# Shaping a minibinder against a HAD family phosphatase

A proline sits where a loop enters a helix, its nonpolar ring flanked by an aspartate and an arginine. It belongs to our target, a HAD family phosphatase from Pseudomonadota. What should a binder offer such a mixed surface?

The target sequence: MHPTRFAAGPPRRGSQPNATTRCQNWDIIRRYCCAHRTTPIGAHRVPPPASTPPSVVVFDLGGVLVDWNPRYLFRKLFDDAARMDWFLANICNSAFYLRLDIDGDSRAAIADMLTRHPEHAAEIAAYVERFDETIRGEIAPMVGLLERLHAGGMRLYALTNWAADTFARTRPRLPCLSLFRDIVVSGEERLVKPDPRLFQVLFARCGFTPADAVFIDDNRINAEAAEGLGMRAIHHRDPAATITALRTMGLAV

The starting minibinder, 63 residues with three helices: MSHLFRHYDRLLRALFDGKIDYEEFEAFYRILRKKGLAVGAYKDNEEFDAEIRRMLEELLRRR

Every structure and outcome here is a computed prediction, with no laboratory measurement behind it. Mutations are always in the binder, and each design is compared with the parent sequence, the best one so far.

## Leu15Phe/Tyr29Phe/Met55Arg

Does Leu15Phe/Tyr29Phe/Met55Arg bring stronger binding than the parent sequence offers? No, predicted binding weakens drastically.

Beforehand, binder Leu15 rests on target Ala95, and binder Met55 on target Tyr32. Binder Tyr29 lies against target Pro194 and Ile221, hydrogen bonding to the proline's backbone. The mutant cannot be placed reliably on the target, so its contacts cannot tell us which mutation is responsible.

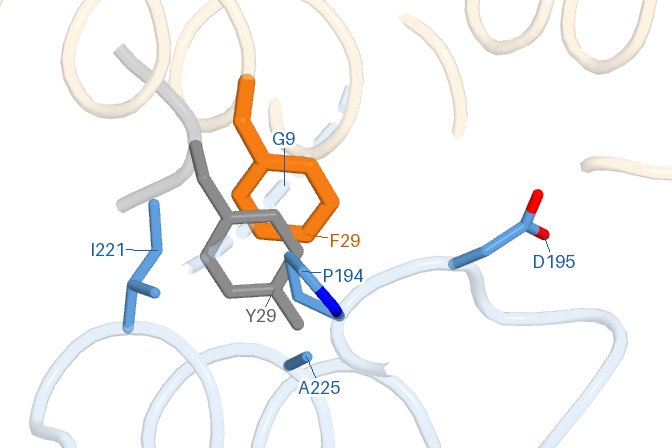
Tyr29Phe, with the old side chain gray, the new one orange, and target residues including Pro194, Ile221 and Ala225 blue. Here and below, any dashes link polar atoms that lie close in one sampled model; a bond that most other predictions lack is treated as absent in the text.

## Phe16Asn/Arg54Met/Glu58Leu

After Phe16Asn/Arg54Met/Glu58Leu, does the binder hold on more or less avidly? Far less avidly, the prediction suggests.

In the parent sequence, Phe16 nestles among target Leu98, Arg99 and Ile102. Binder Arg54 grazes target Tyr32, and binder Glu58 meets target Ile28. No dependable arrangement emerges for the mutant. A small, polar asparagine plausibly covers that greasy patch poorly, though the other mutations may contribute.

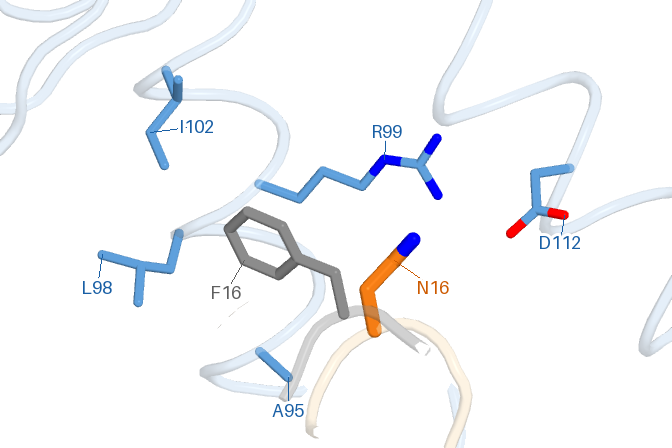
Phe16Asn beside target Leu98, Arg99 and Ile102.

## Tyr29Phe/Ala41Leu

Could Tyr29Phe/Ala41Leu cost the binder some grip? No, the modelled grip tightens, and both mutations are carried forward.

Phe29, in the binder's second helix, gives up the hydrogen bond but keeps its ring against target Pro194 and Ile221. In a binder loop, Leu41 brushes target Pro196, Gln200 and Leu229, where alanine has no steady contact. Elsewhere, binder Leu12 leaves target Val192, while the backbone of binder Phe16 hydrogen bonds to target Arg116.

We cannot divide the credit, but the hydroxyl seems dispensable, so Tyr29Phe alone probably does not explain the earlier collapse.

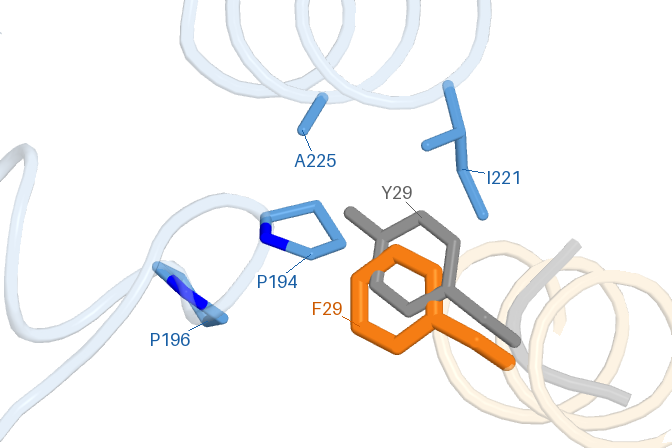
Tyr29Phe among target Pro194, Pro196, Ile221 and Ala225.

## Arg13Glu/Glu23Asp/Arg33Phe

Does Arg13Glu/Glu23Asp/Arg33Phe strengthen binding? Yes, stronger binding is predicted, and this design becomes the parent sequence.

Binder position 33, in the second helix, trades a salt bridge with target Glu224 for contact with target Pro196, Ala225, Gly228 and Leu229, a nonpolar surface suited to an aromatic ring. The binder shifts, and its Phe29 reaches target Ala225. Neither Glu13 nor Asp23 of the binder touches the target steadily, making the new ring the likeliest contributor, although it is not tested alone.

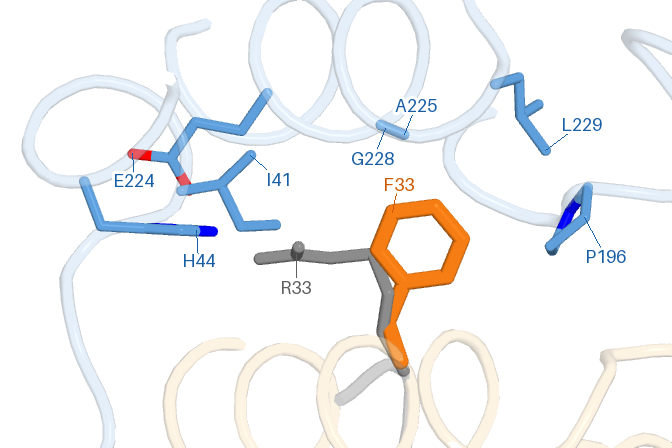
Arg33Phe with target Pro196, Glu224, Ala225, Gly228 and Leu229.

## Arg30Lys/Glu58Asp

Is binding more or less avid after Arg30Lys/Glu58Asp? Apparently neither; computed binding looks about the same, and the parent sequence stays.

Binder Arg30 leans on target Ile221 and forms a salt bridge with target Glu224, whereas lysine only skims them. In the third helix, the shorter Asp58 loses touch with target Ile28. These contacts appear to be expendable.

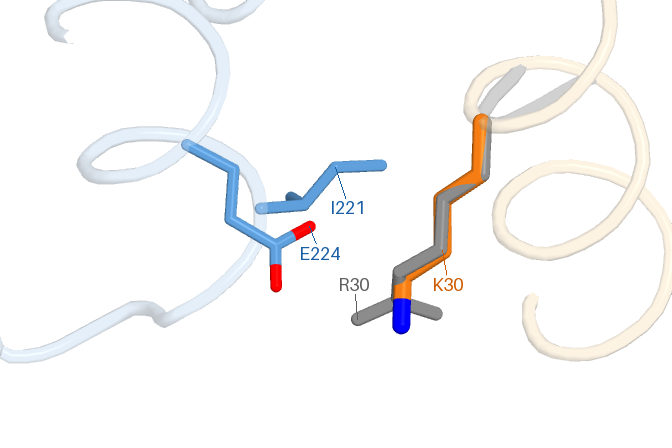
Arg30Lys near target Ile221 and Glu224, with the old binder overlaid on the new pose.

## Phe5Gln/Arg63Tyr

Could Phe5Gln/Arg63Tyr loosen the grip? Yes, the predicted grip loosens sharply, and neither mutation is kept.

Phe5, in the binder's first helix, covers target Pro196 and Arg197; glutamine retains only the arginine. The binder's last residue merely exchanges glancing contacts, from target Thr21 and Arg22 to Pro17 and Thr21. Losing an aromatic face against the proline is the more plausible cause.

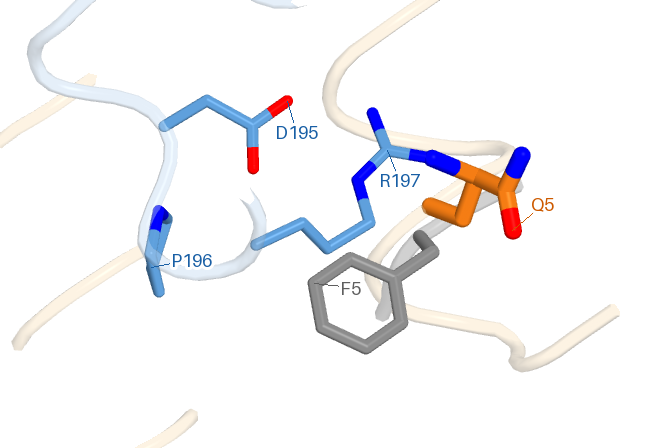
Phe5Gln beside target Asp195, Pro196 and Arg197.

## Lys35Leu/Glu51Asp

Does Lys35Leu/Glu51Asp bind more strongly than the parent sequence? No, modelled binding is much weaker, and the design is set aside.

Binder position 35 moves from target His36 to Tyr32, while position 51 has no steady partner before or after. The binder also shifts, pulling its Phe5 off target Pro196 and its Phe29 off target Ala225. Those losses may matter, but other contacts form, and the size of the drop is not well explained.

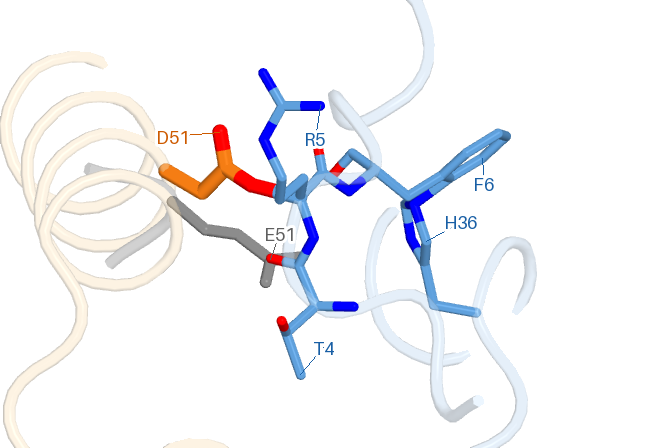
Glu51Asp with target Thr4, Arg5, Phe6 and His36.

## Phe33Met/Arg62Lys

With Phe33Met/Arg62Lys, does the binder cling more or less avidly? Neither, it seems; predicted binding is roughly unchanged, so we keep the parent sequence.

Of the ring's partners, binder Met33 retains only target Pro196, and binder Lys62 loses arginine's contact with target Ile28. Perhaps a flexible nonpolar side chain suffices at position 33 if it reaches the proline.

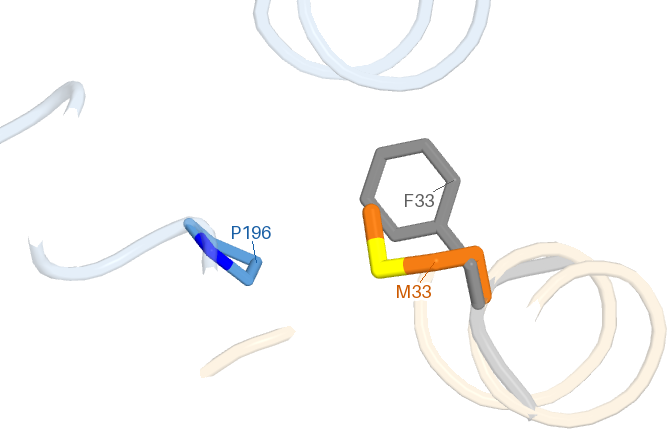
Phe33Met beside target Pro196, with the old binder overlaid on the new pose.

## Leu4Phe/Tyr42Asp

Might Leu4Phe/Tyr42Asp sacrifice some grip? No, the computed grip tightens, and both mutations join the parent sequence.

Binder Leu4 has no lasting contact, but Phe4 reaches target Pro196. In the binder's loop, Asp42 abandons tyrosine's packing and hydrogen bond with target Gln200. As the binder resettles, its Leu41 meets target Pro196 and its Phe25 meets target Pro194. Better coverage of the prolines may explain the gain, and either mutation could promote it.

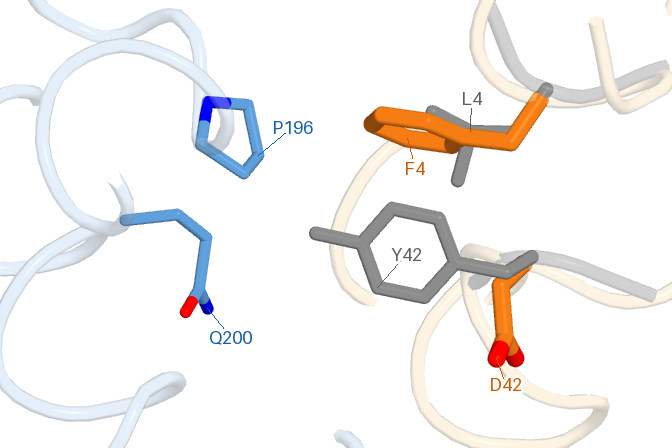
Tyr42Asp and Leu4Phe with target Pro196 and Gln200.

## Leu15Trp/Leu37Gln/Arg63Asn

After Leu15Trp/Leu37Gln/Arg63Asn, is the target held more or less avidly? Less avidly, by prediction, so the parent sequence stands.

Binder Trp15 spreads beyond target Ala95 to Ser94 and Leu98. Binder Gln37 loses leucine's contact with target Gly42 but hydrogen bonds to the backbone of target Gly228. Binder Asn63 adds hydrogen bonds to target Arg22 and Asn25.

Why might these additions fail to help? Binder Phe16 loses target Ile102, and binder Tyr22 loses target Ser94, suggesting that the bulky tryptophan crowds its neighbors.

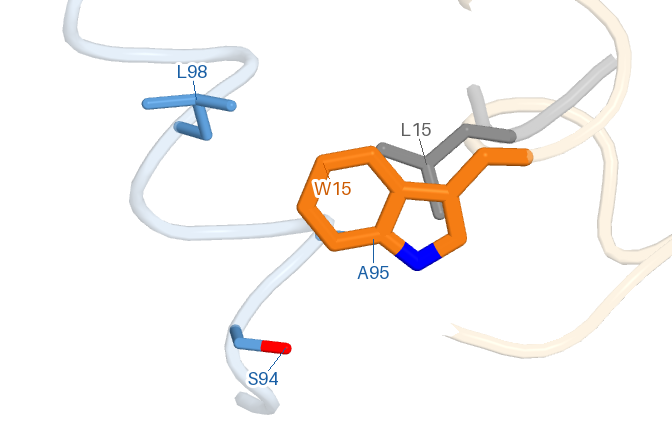
Leu15Trp against target Ser94, Ala95 and Leu98.

## Tyr22His/Lys34Ser

Does Tyr22His/Lys34Ser produce stronger binding? No; expected binding roughly matches the parent sequence, which we retain.

Binder His22 still rests on target Ser94 but lacks tyrosine's hydrogen bond to target Asn219, so that bond seems to count for little. Binder position 34 has no steady contact in either form.

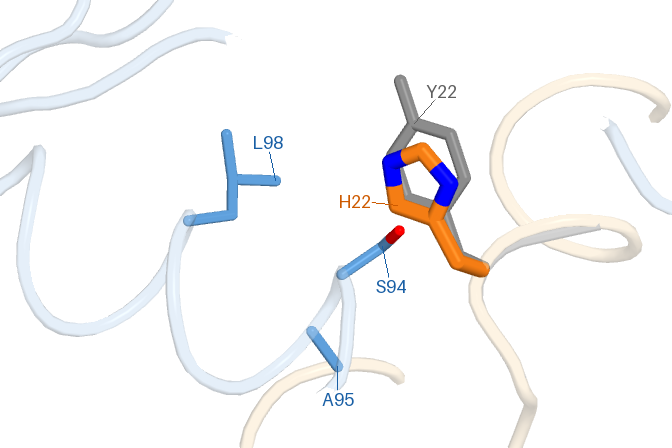
Tyr22His near target Ser94, Ala95 and Leu98, with the old binder overlaid on the new pose.

## Phe5Arg/Tyr8Leu/Phe29Met

Could Phe5Arg/Tyr8Leu/Phe29Met weaken the binder's hold? Yes, the modelled hold slackens greatly, and the design is dropped.

Binder Arg5 leaves target Pro196 and puts a positive charge beside target Arg197. Binder Leu8, like tyrosine, touches target Asp195. Binder Met29 keeps target Pro194 but loses Ile221 and Ala225. Charge repulsion and thinner packing probably both hurt, despite new salt bridges elsewhere.

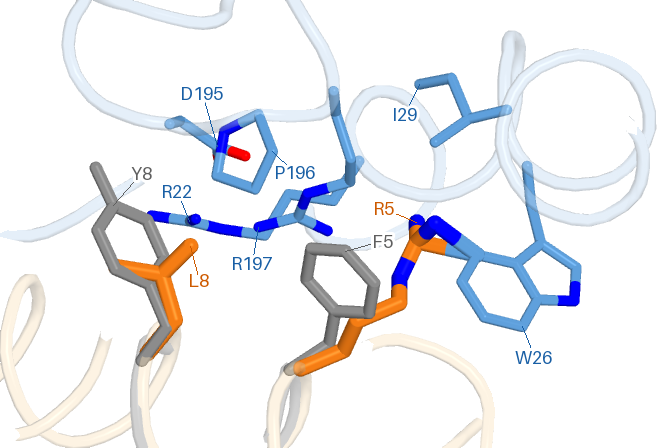
Phe5Arg and Tyr8Leu with target Asp195, Pro196 and Arg197, the old binder overlaid on the new pose.

## Asp9His/Phe33Gly

Does Asp9His/Phe33Gly make binding stronger? No, predicted binding weakens, and the parent sequence remains.

Binder Asp9 sits near the like-charged target Asp195 but forms a salt bridge with target Arg197. Histidine substitutes a hydrogen bond and also touches target Tyr32 and Cys33. Binder Gly33, having no side chain, vacates the patch around target Pro196 and may destabilize its own helix. Either mutation could account for the decline.

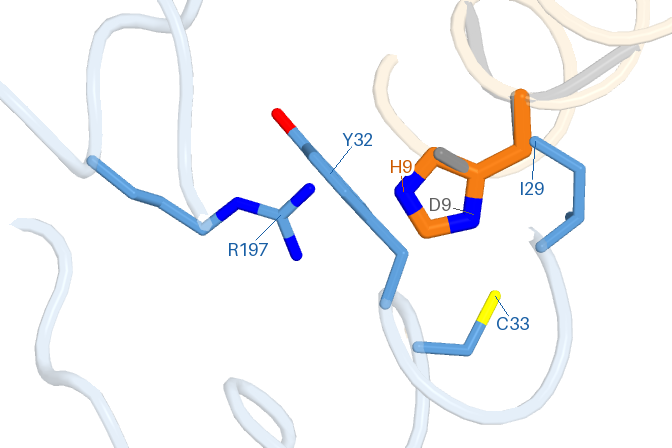
Asp9His with target Tyr32, Cys33 and Arg197, the old binder overlaid on the new pose.

## Phe16Tyr/Arg62Asp

Does Phe16Tyr/Arg62Asp leave binding more or less avid? Apparently neither; the prediction scarcely moves, and the mutations are not adopted.

Binder Tyr16 stays on target Leu98 and Arg99, though it loses Ile102. Binder position 62 remains without a steady partner despite its reversed charge. Set beside the asparagine design, this suggests that the ring is what matters at position 16.

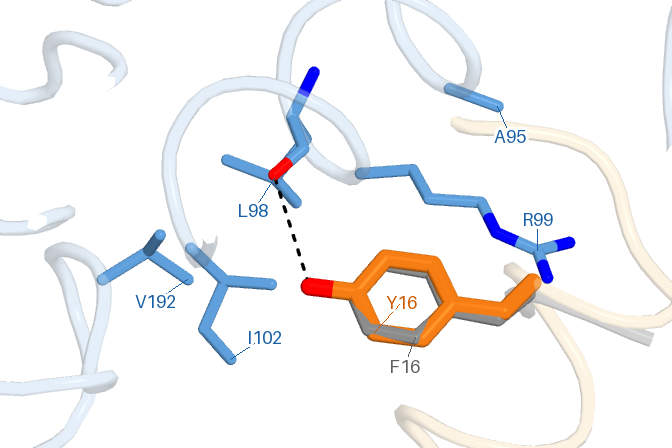
Phe16Tyr beside target Leu98, Arg99 and Ile102.

## Lys35Thr/Arg62Thr

Could Lys35Thr/Arg62Thr cost any grip? No, the computed grip stays much as before, and the parent sequence is retained.

Binder Thr35 gains contact with target Tyr32, while position 62 stays unengaged. Leucine at position 35 reaches the same tyrosine in a much poorer design, so that contact alone seems to tell us little.

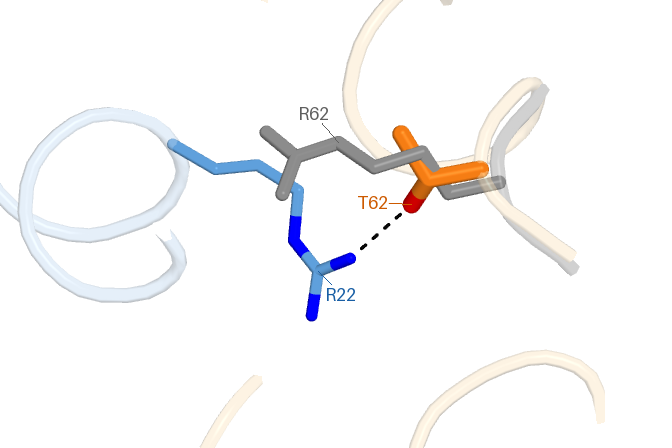
Arg62Thr with target Arg22, the old binder overlaid on the new pose.

## What does this target want from a binder?

The best design carries Leu4Phe/Arg13Glu/Glu23Asp/Tyr29Phe/Arg33Phe/Ala41Leu/Tyr42Asp. It is predicted to bind far better than the start, with a confidently modelled interface.

Its sequence: MSHFFRHYDRLLEALFDGKIDYDEFEAFFRILFKKGLAVGLDKDNEEFDAEIRRMLEELLRRR

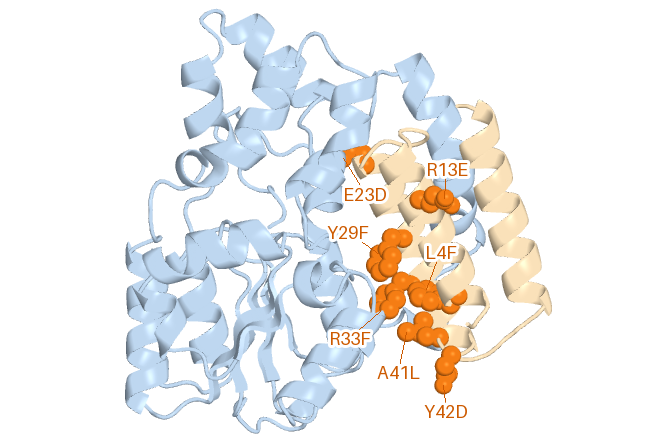
The final complex, with the target pale blue, the binder pale orange, and side chains that differ from the start as orange spheres.

Above all, the predictions favor nonpolar cover for the target's prolines. Binder Phe4, Phe5, Phe33 and Leu41 gather around target Pro196, while binder Phe25 and Phe29 cover target Pro194, with Phe29 extending to target Ile221 and Ala225. Methionine appears acceptable at binder position 33. They also favor phenylalanine or tyrosine at position 16, against target Leu98 and Arg99, and support keeping binder Leu15, Leu37 and the salt bridge from binder Asp9 to target Arg197. Binder positions 22, 30 and 62 look more forgiving.

Designs fare worse in prediction with polar or positive residues at position 5, asparagine at 16, glycine at 33, aromatic bulk at 15, or Lys35Leu/Glu51Asp. Because every mutation comes with others, these warnings are inferences, but the computed preference is consistent: keep the target's nonpolar patches covered, even at the cost of a hydrogen bond.